The starting design is an antibody Fv set against a helix and nearby loops of its target, the chemoreceptor glutamine deamidase CheD from Ohtaekwangia.

Target: MRIKMLNINEMDVSAEPVVYICYGLGSCIGLFLADRTKGLSGGVHIPLPHLSGPSEWKDAISLIDELLQAFQAGGSDLNTLRAKVTGGAQVYGNQVGIGTQNAAVVLKQLCDRKVYIAATDLGGTVSRTARYNSHSGELGFHS

Starting design: VH: QVQLQESGPGLVKPSQTLSLTCTVSGDPTILFFFNWIRQPPGKGLEYIGYIFQNGNTNYNPSLKSRVTISRDTSKNQFSLKLSSVTAADTAVYYCASLLLAYWGQGTLVTVSS VL: DVVMTQTPLSLPVTLGQPASISCKSSQSLVSEYGYTFLNWFQQRPGQSPKRLISLLSYRDSGVPDRFSGSGSGTDFTLKISRVEAEDVGVYYCWQDYQAPITFGQGTKLEIK

Predicted starting complex, target first:
């Protein structure tokens, strides 16, 4: 089974079995999608909720758009997708930080587009490494 | 479509505990971050506190000694308890989620003997 | 607590004219990543608050583009480029940078 590391801004969509890995999700979000009717899986590593100006990094809205477009190009409908979402930790105190903003924007985008969210593991104060197995649909973690 | 709905008694006697429930209809996809806010009649909004997906809570310091927020994930419900109420606690109470992106309709709670 | 101060508290406007609401915070709302944790609500008469703008300038889906948010670390502005009858209500700024979340006093927008 192919192993694919998703660094910040990176995404992939595959018709073949793959294990997606997002290392050290602090404030970043790992978003994983599956379409079992079309046999497609994908993932993306999201660093920012939205851009406030020019940046080398992409934001949640644009990355989700690109990922959904890639699934739709492969024949998916949004209503056949199942999402699993992780990350969005707050490393600093009790403040509502950028990790919480990332999580909220990603969840809102998925909900507004009626993409079913099958599982979440969001927030907390500890970063995590996510491992998504596209064959089993299992999302695992290391902290 | 995600909807939030507050429920509970509309009238509470002074010194008793105000108890409200927020029910999420449909998929509990927004259990990540739930908030309670209130608005006294003719006044502005006052933040009460939140509960995260992991059960961690944070309360407004002005209310902290009297507030408990909890969740029942098996029922897609979140609760607010405010103890030792007075007439000053009369307000419309709201639940909200995803950094206040989705709001319930609000429920008026009157504290009166 | 972070104090949020709105001006004006009452804003009568002629239909079709622009409106501007100021909000000031007692401390910077800018995070180490450069995001500004300043948001705006609209509360129409008899309704729940509706989030208009988050993270300074991001307009929520379904919010008309005549609404815009801008500002710097402690000074913020909500603008309505052309006021419509449906815009009547109370507008609140609020911050979610530091706990607890705190709100401005509200600005009541009325049609003259």

Binder residues carry H: (heavy) or L: (light), target residues have no prefix, and numbering is sequential along each chain. The heavy chain covers the helix from Thr100 to Asp112 and reaches the stretch from Tyr116 to Leu122. The light chain meets Ile98, Gln101 and the loops around His50 and Val96. All structures and outcomes here are model predictions, so experiments might show otherwise.

L:Asp96 touches Val96 and hydrogen-bonds to Gln101. If the L:D96E mutant were built, would it beat the starting design at binding the target?

Prediction: Probably not; they would be about even, so the start remains the running best. Glutamate keeps both contacts, which suggests room for a longer acidic side chain.

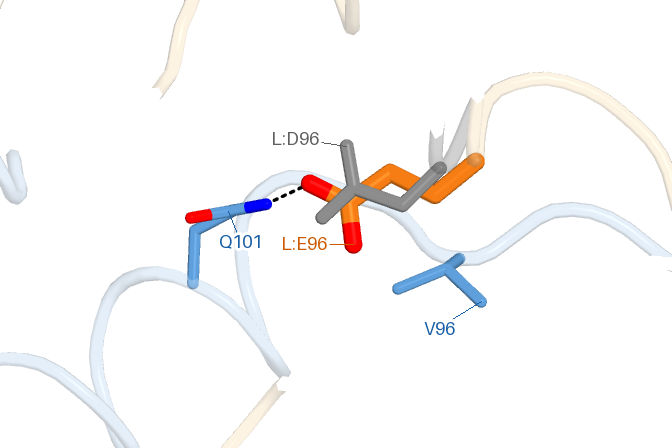
L:D96E, with the old side chain in gray, the new one in orange, and target residues Val96 and Gln101 in blue. Each close-up shows one of several predicted models, with close polar atoms joined by dashes; the text goes by what most predictions agree on, which may be fewer bonds.

L:Leu55 rests against Pro49 and Gln101, and L:Tyr58 against His50 and Ile61. Is binding lost with L:L55H + L:Y58N?

Prediction: Yes, binding declines. Histidine hydrogen-bonds to Gln101 but leaves Pro49, while asparagine keeps only His50. Lost nonpolar contact may outweigh the new bond, though neither replacement can be blamed alone.

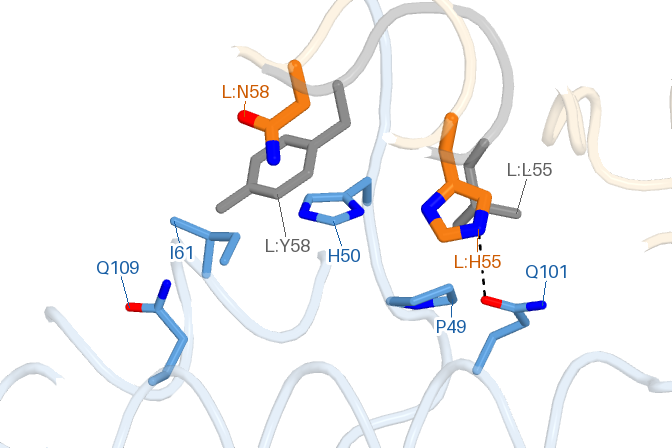
L:L55H + L:Y58N near Pro49, His50, Ile61 and Gln101.

H:Leu98 lies against Leu107 and Lys108, and L:Leu55 against Pro49 and Gln101. L:Tyr97 grazes Gln95 and Val96, while H:Tyr50 has no lasting contact. Does H:Y50F + H:L98R + L:L55R + L:Y97L hold the target more firmly than the running best?

Prediction: No, far less firmly. The mutant cannot be placed reliably, so there are no contacts to explain the drop. Putting long, charged arginines in place of two interface leucines is a plausible cause.

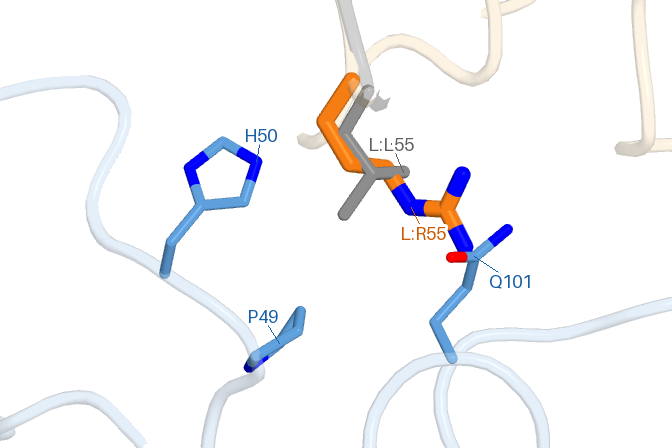
L:L55R overlaid on the earlier design's pose, with Pro49, His50 and Gln101.

L:Ala99 only brushes Asn94. Would L:A99L hurt how this binder sticks to the target?

Prediction: No, it should help, and the mutant becomes the running best. Leucine reaches Val96, probably supplying a hydrophobic contact that alanine is too short to make.

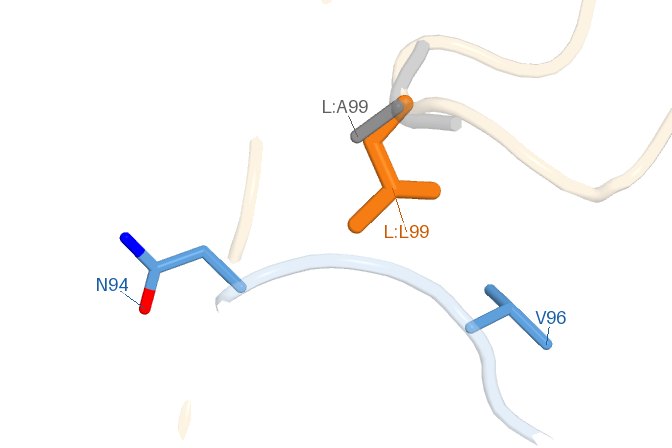
L:A99L beside Asn94 and Val96.

H:Phe32 covers Thr100, Ala103, Leu107 and Leu122, and H:Phe33 touches Thr100. H:Tyr102 meets Lys108 and hydrogen-bonds to Asp112, while L:Phe37 contacts Gly97, Ile98 and Gln101. Would H:F32M + H:F33W + H:Y102F + L:F37L, once built, beat the running best?

Prediction: Probably not; it would fall short. H:Trp33 adds Val96 and H:Phe102 adds Cys111, but the Asp112 bond goes with the tyrosine hydroxyl. H:Met32 loses Leu107, and L:Leu37 keeps only Gln101. Any of these losses could contribute.

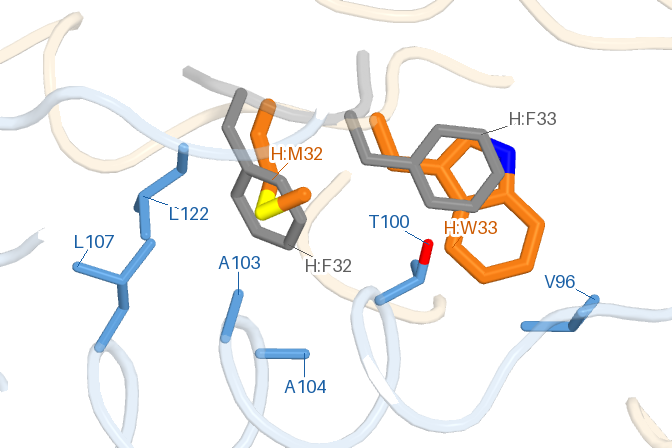
H:F32M + H:F33W among Val96, Thr100, Ala103, Leu107 and Leu122.

H:Thr29 touches Ile117, and L:Ile101 makes no consistent contact. Is binding lost with H:T29R + L:I101L?

Prediction: No, it is gained, and both replacements carry forward. H:Arg29 hydrogen-bonds to the backbone of Ala118 and, through its own backbone, to Thr120, while H:Ile30 picks up Ile117. These contacts may explain the gain, although L:Leu101, still without a stable contact, could act indirectly.

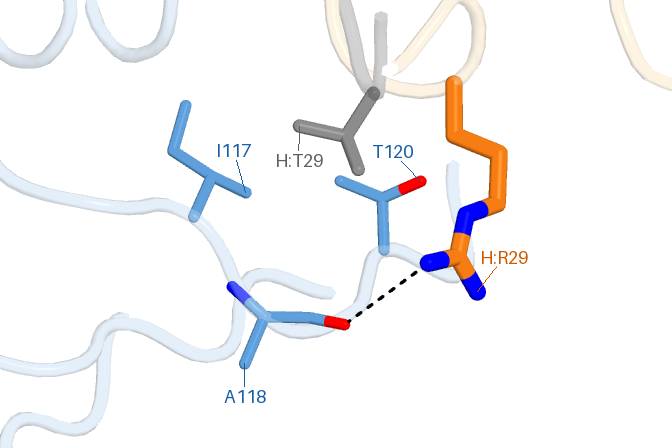
H:T29R beside Ile117, Ala118 and Thr120.

L:Tyr58 now lies against His50 and Ser52. Does L:Y58R leave the target bound more firmly than the running best does?

Prediction: No, less firmly. Arginine keeps only His50, and L:Tyr35 no longer rests against that histidine. An aromatic ring seems to suit this loop better than a flexible, charged chain.

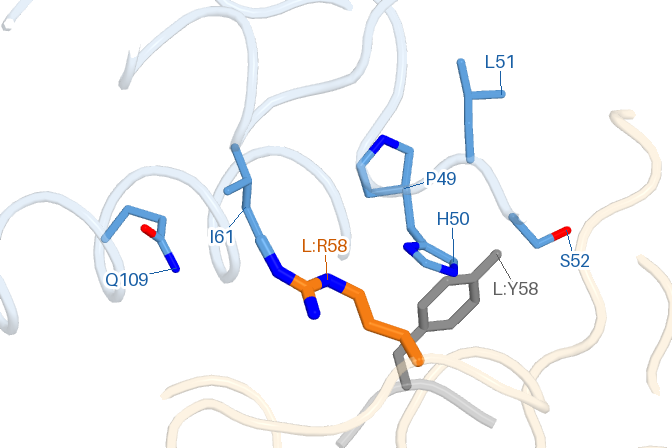
L:Y58R near His50, Ser52 and Ile61.

L:Gln98 skims Asn94, Gln95 and Val96. Would L:Q98Y hurt the binder's grip?

Prediction: Yes, it is expected to hurt. Tyrosine settles against Gln95, but neighboring L:Tyr97 loses its hydrogen bond to that residue. The new contact may not repay the lost bond.

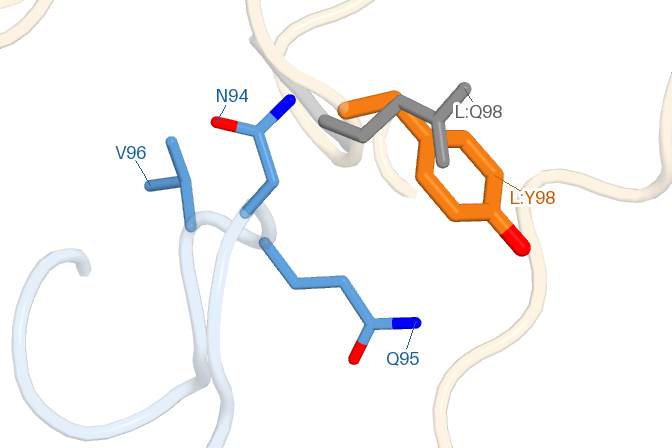
L:Q98Y beside Asn94, Gln95 and Val96.

H:Leu98 contacts Leu107 and Lys108, and L:Leu55 contacts Pro49, His50 and Gln101. Assuming H:L98F + L:L55Q were built, would it outdo the running best?

Prediction: Probably not; it would fall far short. Phenylalanine keeps the same partners, while glutamine hydrogen-bonds to His50 but leaves Pro49 and Gln101. The bond from L:Tyr97 to Gln95 also goes. A ring may fit the helix poorly, but the contacts do not fully explain so large a drop.

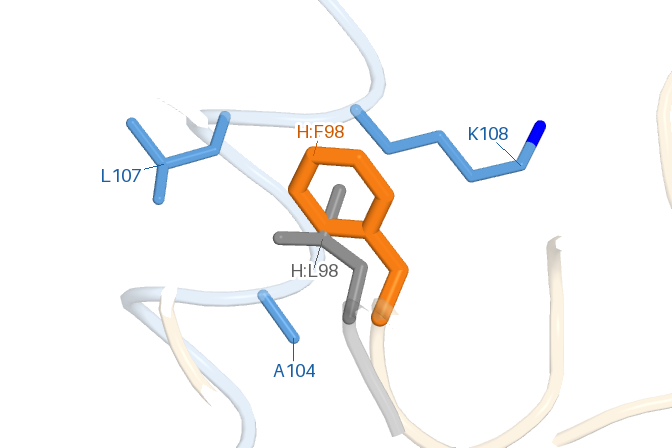
H:L98F against Ala104, Leu107 and Lys108.

L:Tyr35 touches Leu48, Pro49, His50 and Ile98 and hydrogen-bonds to the His50 backbone. L:Phe37 meets Gly97, Ile98 and Gln101, H:Phe52 touches Gly123, and L:Gln98 skims the Asn94 loop. Is binding lost with H:F52L + L:Y35L + L:F37S + L:Q98Y?

Prediction: No, it is gained, and all four enter the running best. L:Leu35 keeps Pro49 and Ile98, while H:Leu52 and L:Ser37 hardly reach the target. L:Tyr98 lies against Asn94 and Gln95, and L:Tyr58 gains a hydrogen bond to Gln109. Since L:Q98Y hurts alone, the smaller side chains may let the interface resettle, but no single replacement can take the credit.

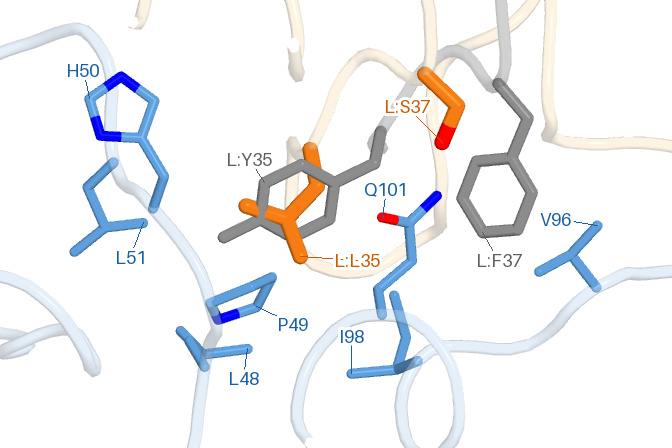
L:Y35L + L:F37S near Leu48, Pro49, His50, Ile98 and Gln101.

L:Leu35 touches Pro49 and Ile98. Does the reversal L:L35Y hold the target more firmly than the running best?

Prediction: Yes, more firmly, and it is kept. Tyrosine retains those contacts, adds Gln101 and hydrogen-bonds to the Ile98 backbone, while L:Ser37 bonds to Gln101. The ring has different partners than before, perhaps using space vacated by L:Phe37. The previous gain apparently comes despite L:Y35L.

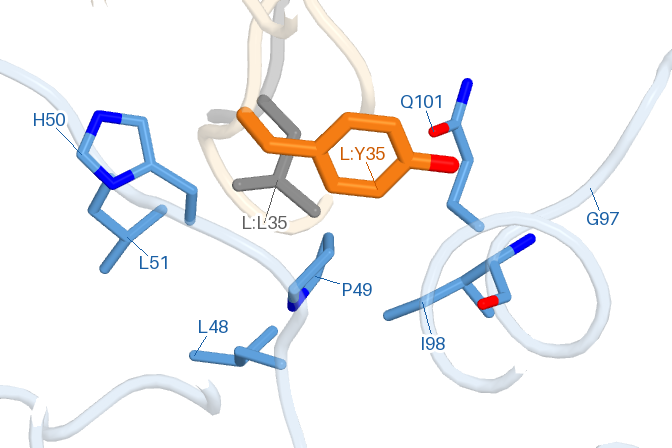
L:L35Y near Pro49, Ile98 and Gln101.

H:Arg29 lies along Tyr116 and Ala118, hydrogen-bonding to Tyr116 and the backbones of Ile117 and Ala118. L:Leu55 touches Pro49 and His50. Would H:R29D + L:L55Q hurt binding?

Prediction: No, it likely has no real effect, and the running best stands. Aspartate merely grazes Thr120. Glutamine keeps leucine's partners and bonds to Gln101, as L:Asp96 loses a bond there. Unless the effects cancel, the arginine looks dispensable. Tolerance of L:L55Q here also casts suspicion on H:L98F in their earlier pairing, though the background differs.

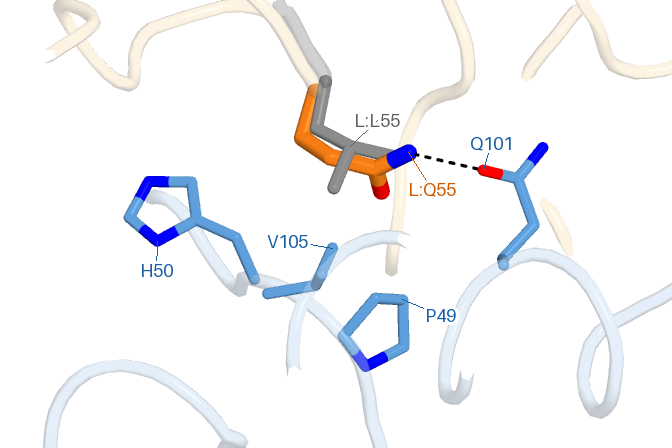
L:L55Q beside Pro49, His50, Gln101 and Val105.

H:Arg29 holds Tyr116 through Ala118, H:Ile30 touches Cys111 and Ile117, H:Gln53 brushes Thr120 and Leu122, and L:Tyr98 meets Asn94 and Gln95. If built, would H:R29F + H:I30D + H:Q53N + L:Y98S beat the running best?

Prediction: Probably not; they would be even, so nothing is adopted. H:Asp30 hydrogen-bonds to Thr120, while the other new residues make little or no contact. That bond may compensate, or these positions may contribute little.

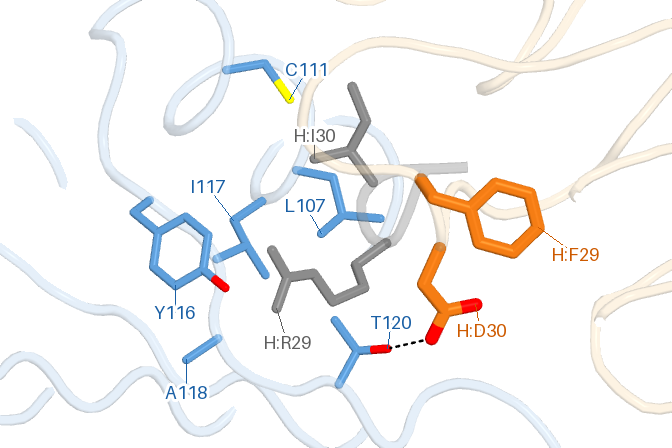
H:R29F + H:I30D near Cys111, Tyr116, Ile117 and Thr120.

L:Tyr33 rests on Leu48 and Ile98. Is binding lost with L:Y33K?

Prediction: No, it is preserved, though the running best keeps its tyrosine. Lysine touches the same residues, its hydrocarbon stretch presumably standing in for the ring.

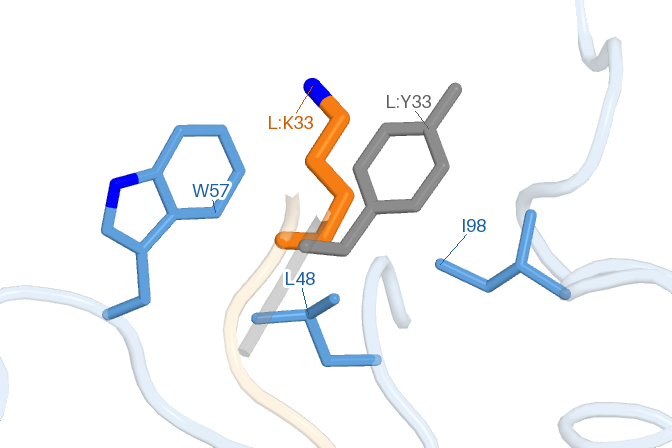
L:Y33K near Leu48, Trp57 and Ile98.

H:Phe32 covers Thr100, Ala103 and Leu122, and L:Ser61 touches Asp112. Is the target bound more firmly with H:F32R + L:S61V?

Prediction: No, about as firmly, and the running best is unchanged. Arginine only skims Leu107 and Leu122, while valine keeps Asp112. The ring may matter less than its contacts suggest, unless valine offsets its loss.

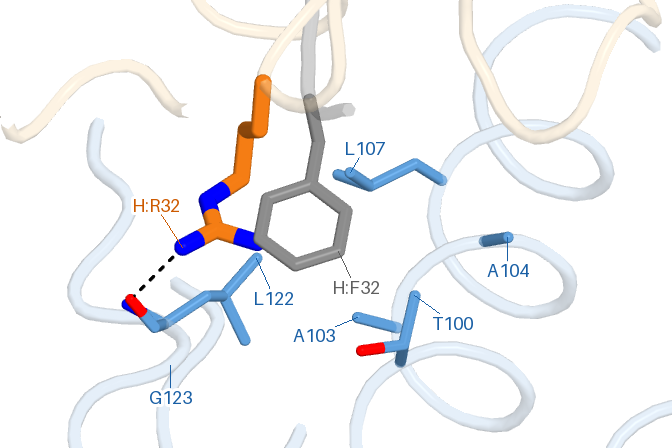
H:F32R among Thr100, Ala103, Leu107 and Leu122.

H:Phe32 has those same partners, and H:Leu98 meets Leu107 and Lys108. L:Gly34 brushes Leu51, and L:Leu56 brushes Ser52. Would H:F32N + H:L98F + L:G34E + L:L56T hurt how the binder sticks?

Prediction: Yes, it should hurt. Asparagine scarcely reaches Ala103, H:Phe98 adds Cys111, and the light-chain replacements stay at the margin. H:L98F again accompanies a decline, which hints that its shape is unsuitable despite the added contact, though the other replacements could contribute.

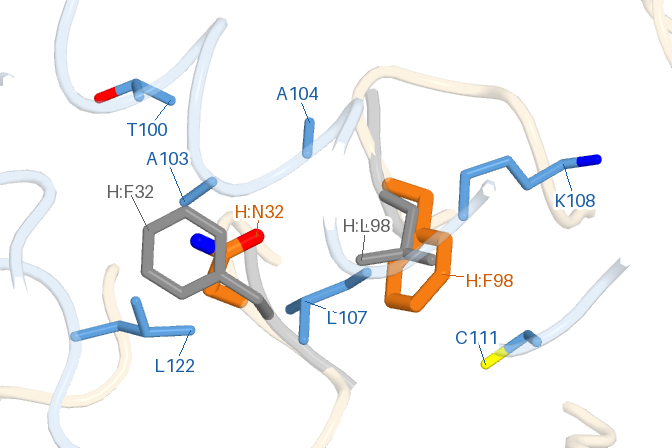
H:F32N + H:L98F near Ala103, Leu107, Lys108 and Cys111.

L:Gly34 grazes Leu51, and L:Ser57 hydrogen-bonds to His50. L:Tyr58 touches His50 and Ile61 and bonds to Gln109, while L:Asp96 bonds to Gln101 through side chain and backbone. Would a mutant with L:G34L + L:S57Q + L:Y58I + L:D96L beat the running best?

Prediction: Probably not; it would fall short. L:Leu34 stays marginal, and L:Gln57 keeps the His50 bond and adds Ser52. However, L:Ile58 retains only His50, L:Leu96 keeps only its backbone bond, and L:Tyr35 loses its bond to Ile98. The lost polar contacts are a likely cause.

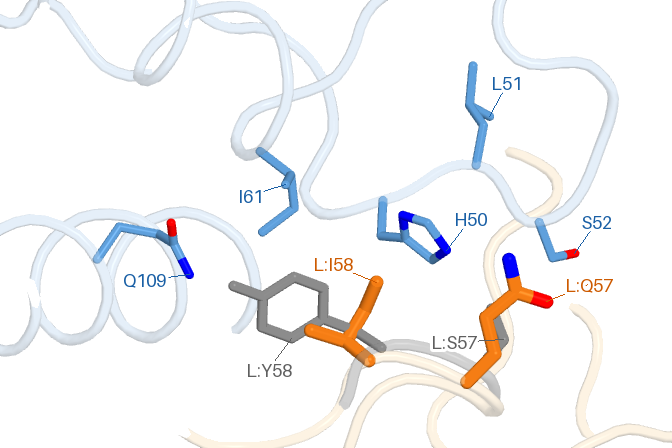
L:S57Q + L:Y58I near His50, Ser52, Ile61 and Gln109.

The best design overall carries H:T29R + H:F52L + L:F37S + L:Q98Y + L:A99L + L:I101L. It is predicted to bind far better than the start, with a confidently modelled interface.

Final design: VH: QVQLQESGPGLVKPSQTLSLTCTVSGDPRILFFFNWIRQPPGKGLEYIGYILQNGNTNYNPSLKSRVTISRDTSKNQFSLKLSSVTAADTAVYYCASLLLAYWGQGTLVTVSS VL: DVVMTQTPLSLPVTLGQPASISCKSSQSLVSEYGYTSLNWFQQRPGQSPKRLISLLSYRDSGVPDRFSGSGSGTDFTLKISRVEAEDVGVYYCWQDYYLPLTFGQGTKLEIK

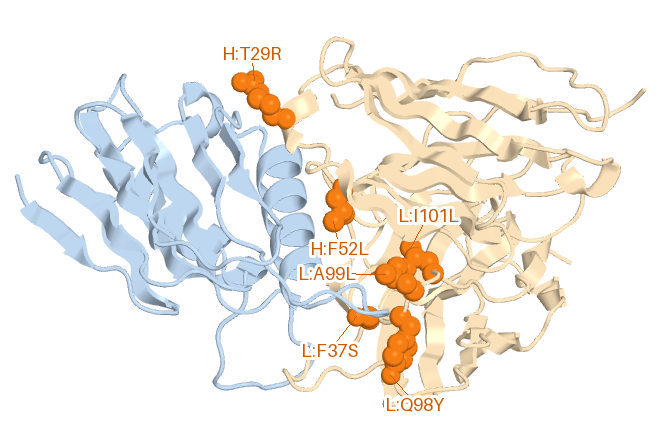
The final complex, with the target in pale blue, the binder in pale orange and side chains that differ from the start as orange spheres.

What does this target want from a binder? The predictions favor nonpolar contact along the helix and neighboring loops, with hydrogen bonds around Gln101. Single replacements give the clearest support to leucine at L:99 against Val96, tyrosine at L:35 against Pro49 and Ile98, and tyrosine at L:58 beside His50. With less certainty, they favor a small polar serine at L:37 and an acidic side chain at L:96 for Gln101, and leucine at H:98 against Leu107 and Lys108. L:33 accepts lysine, and H:29, H:30 and H:32 each tolerate very different side chains in some combinations.

The predictions argue against removing the tyrosine at L:35 or L:58, and against arginine or phenylalanine at H:98, although those two appear only alongside other replacements. They also caution against adding tyrosine at L:98 by itself, since it is part of a gain only when other positions change with it.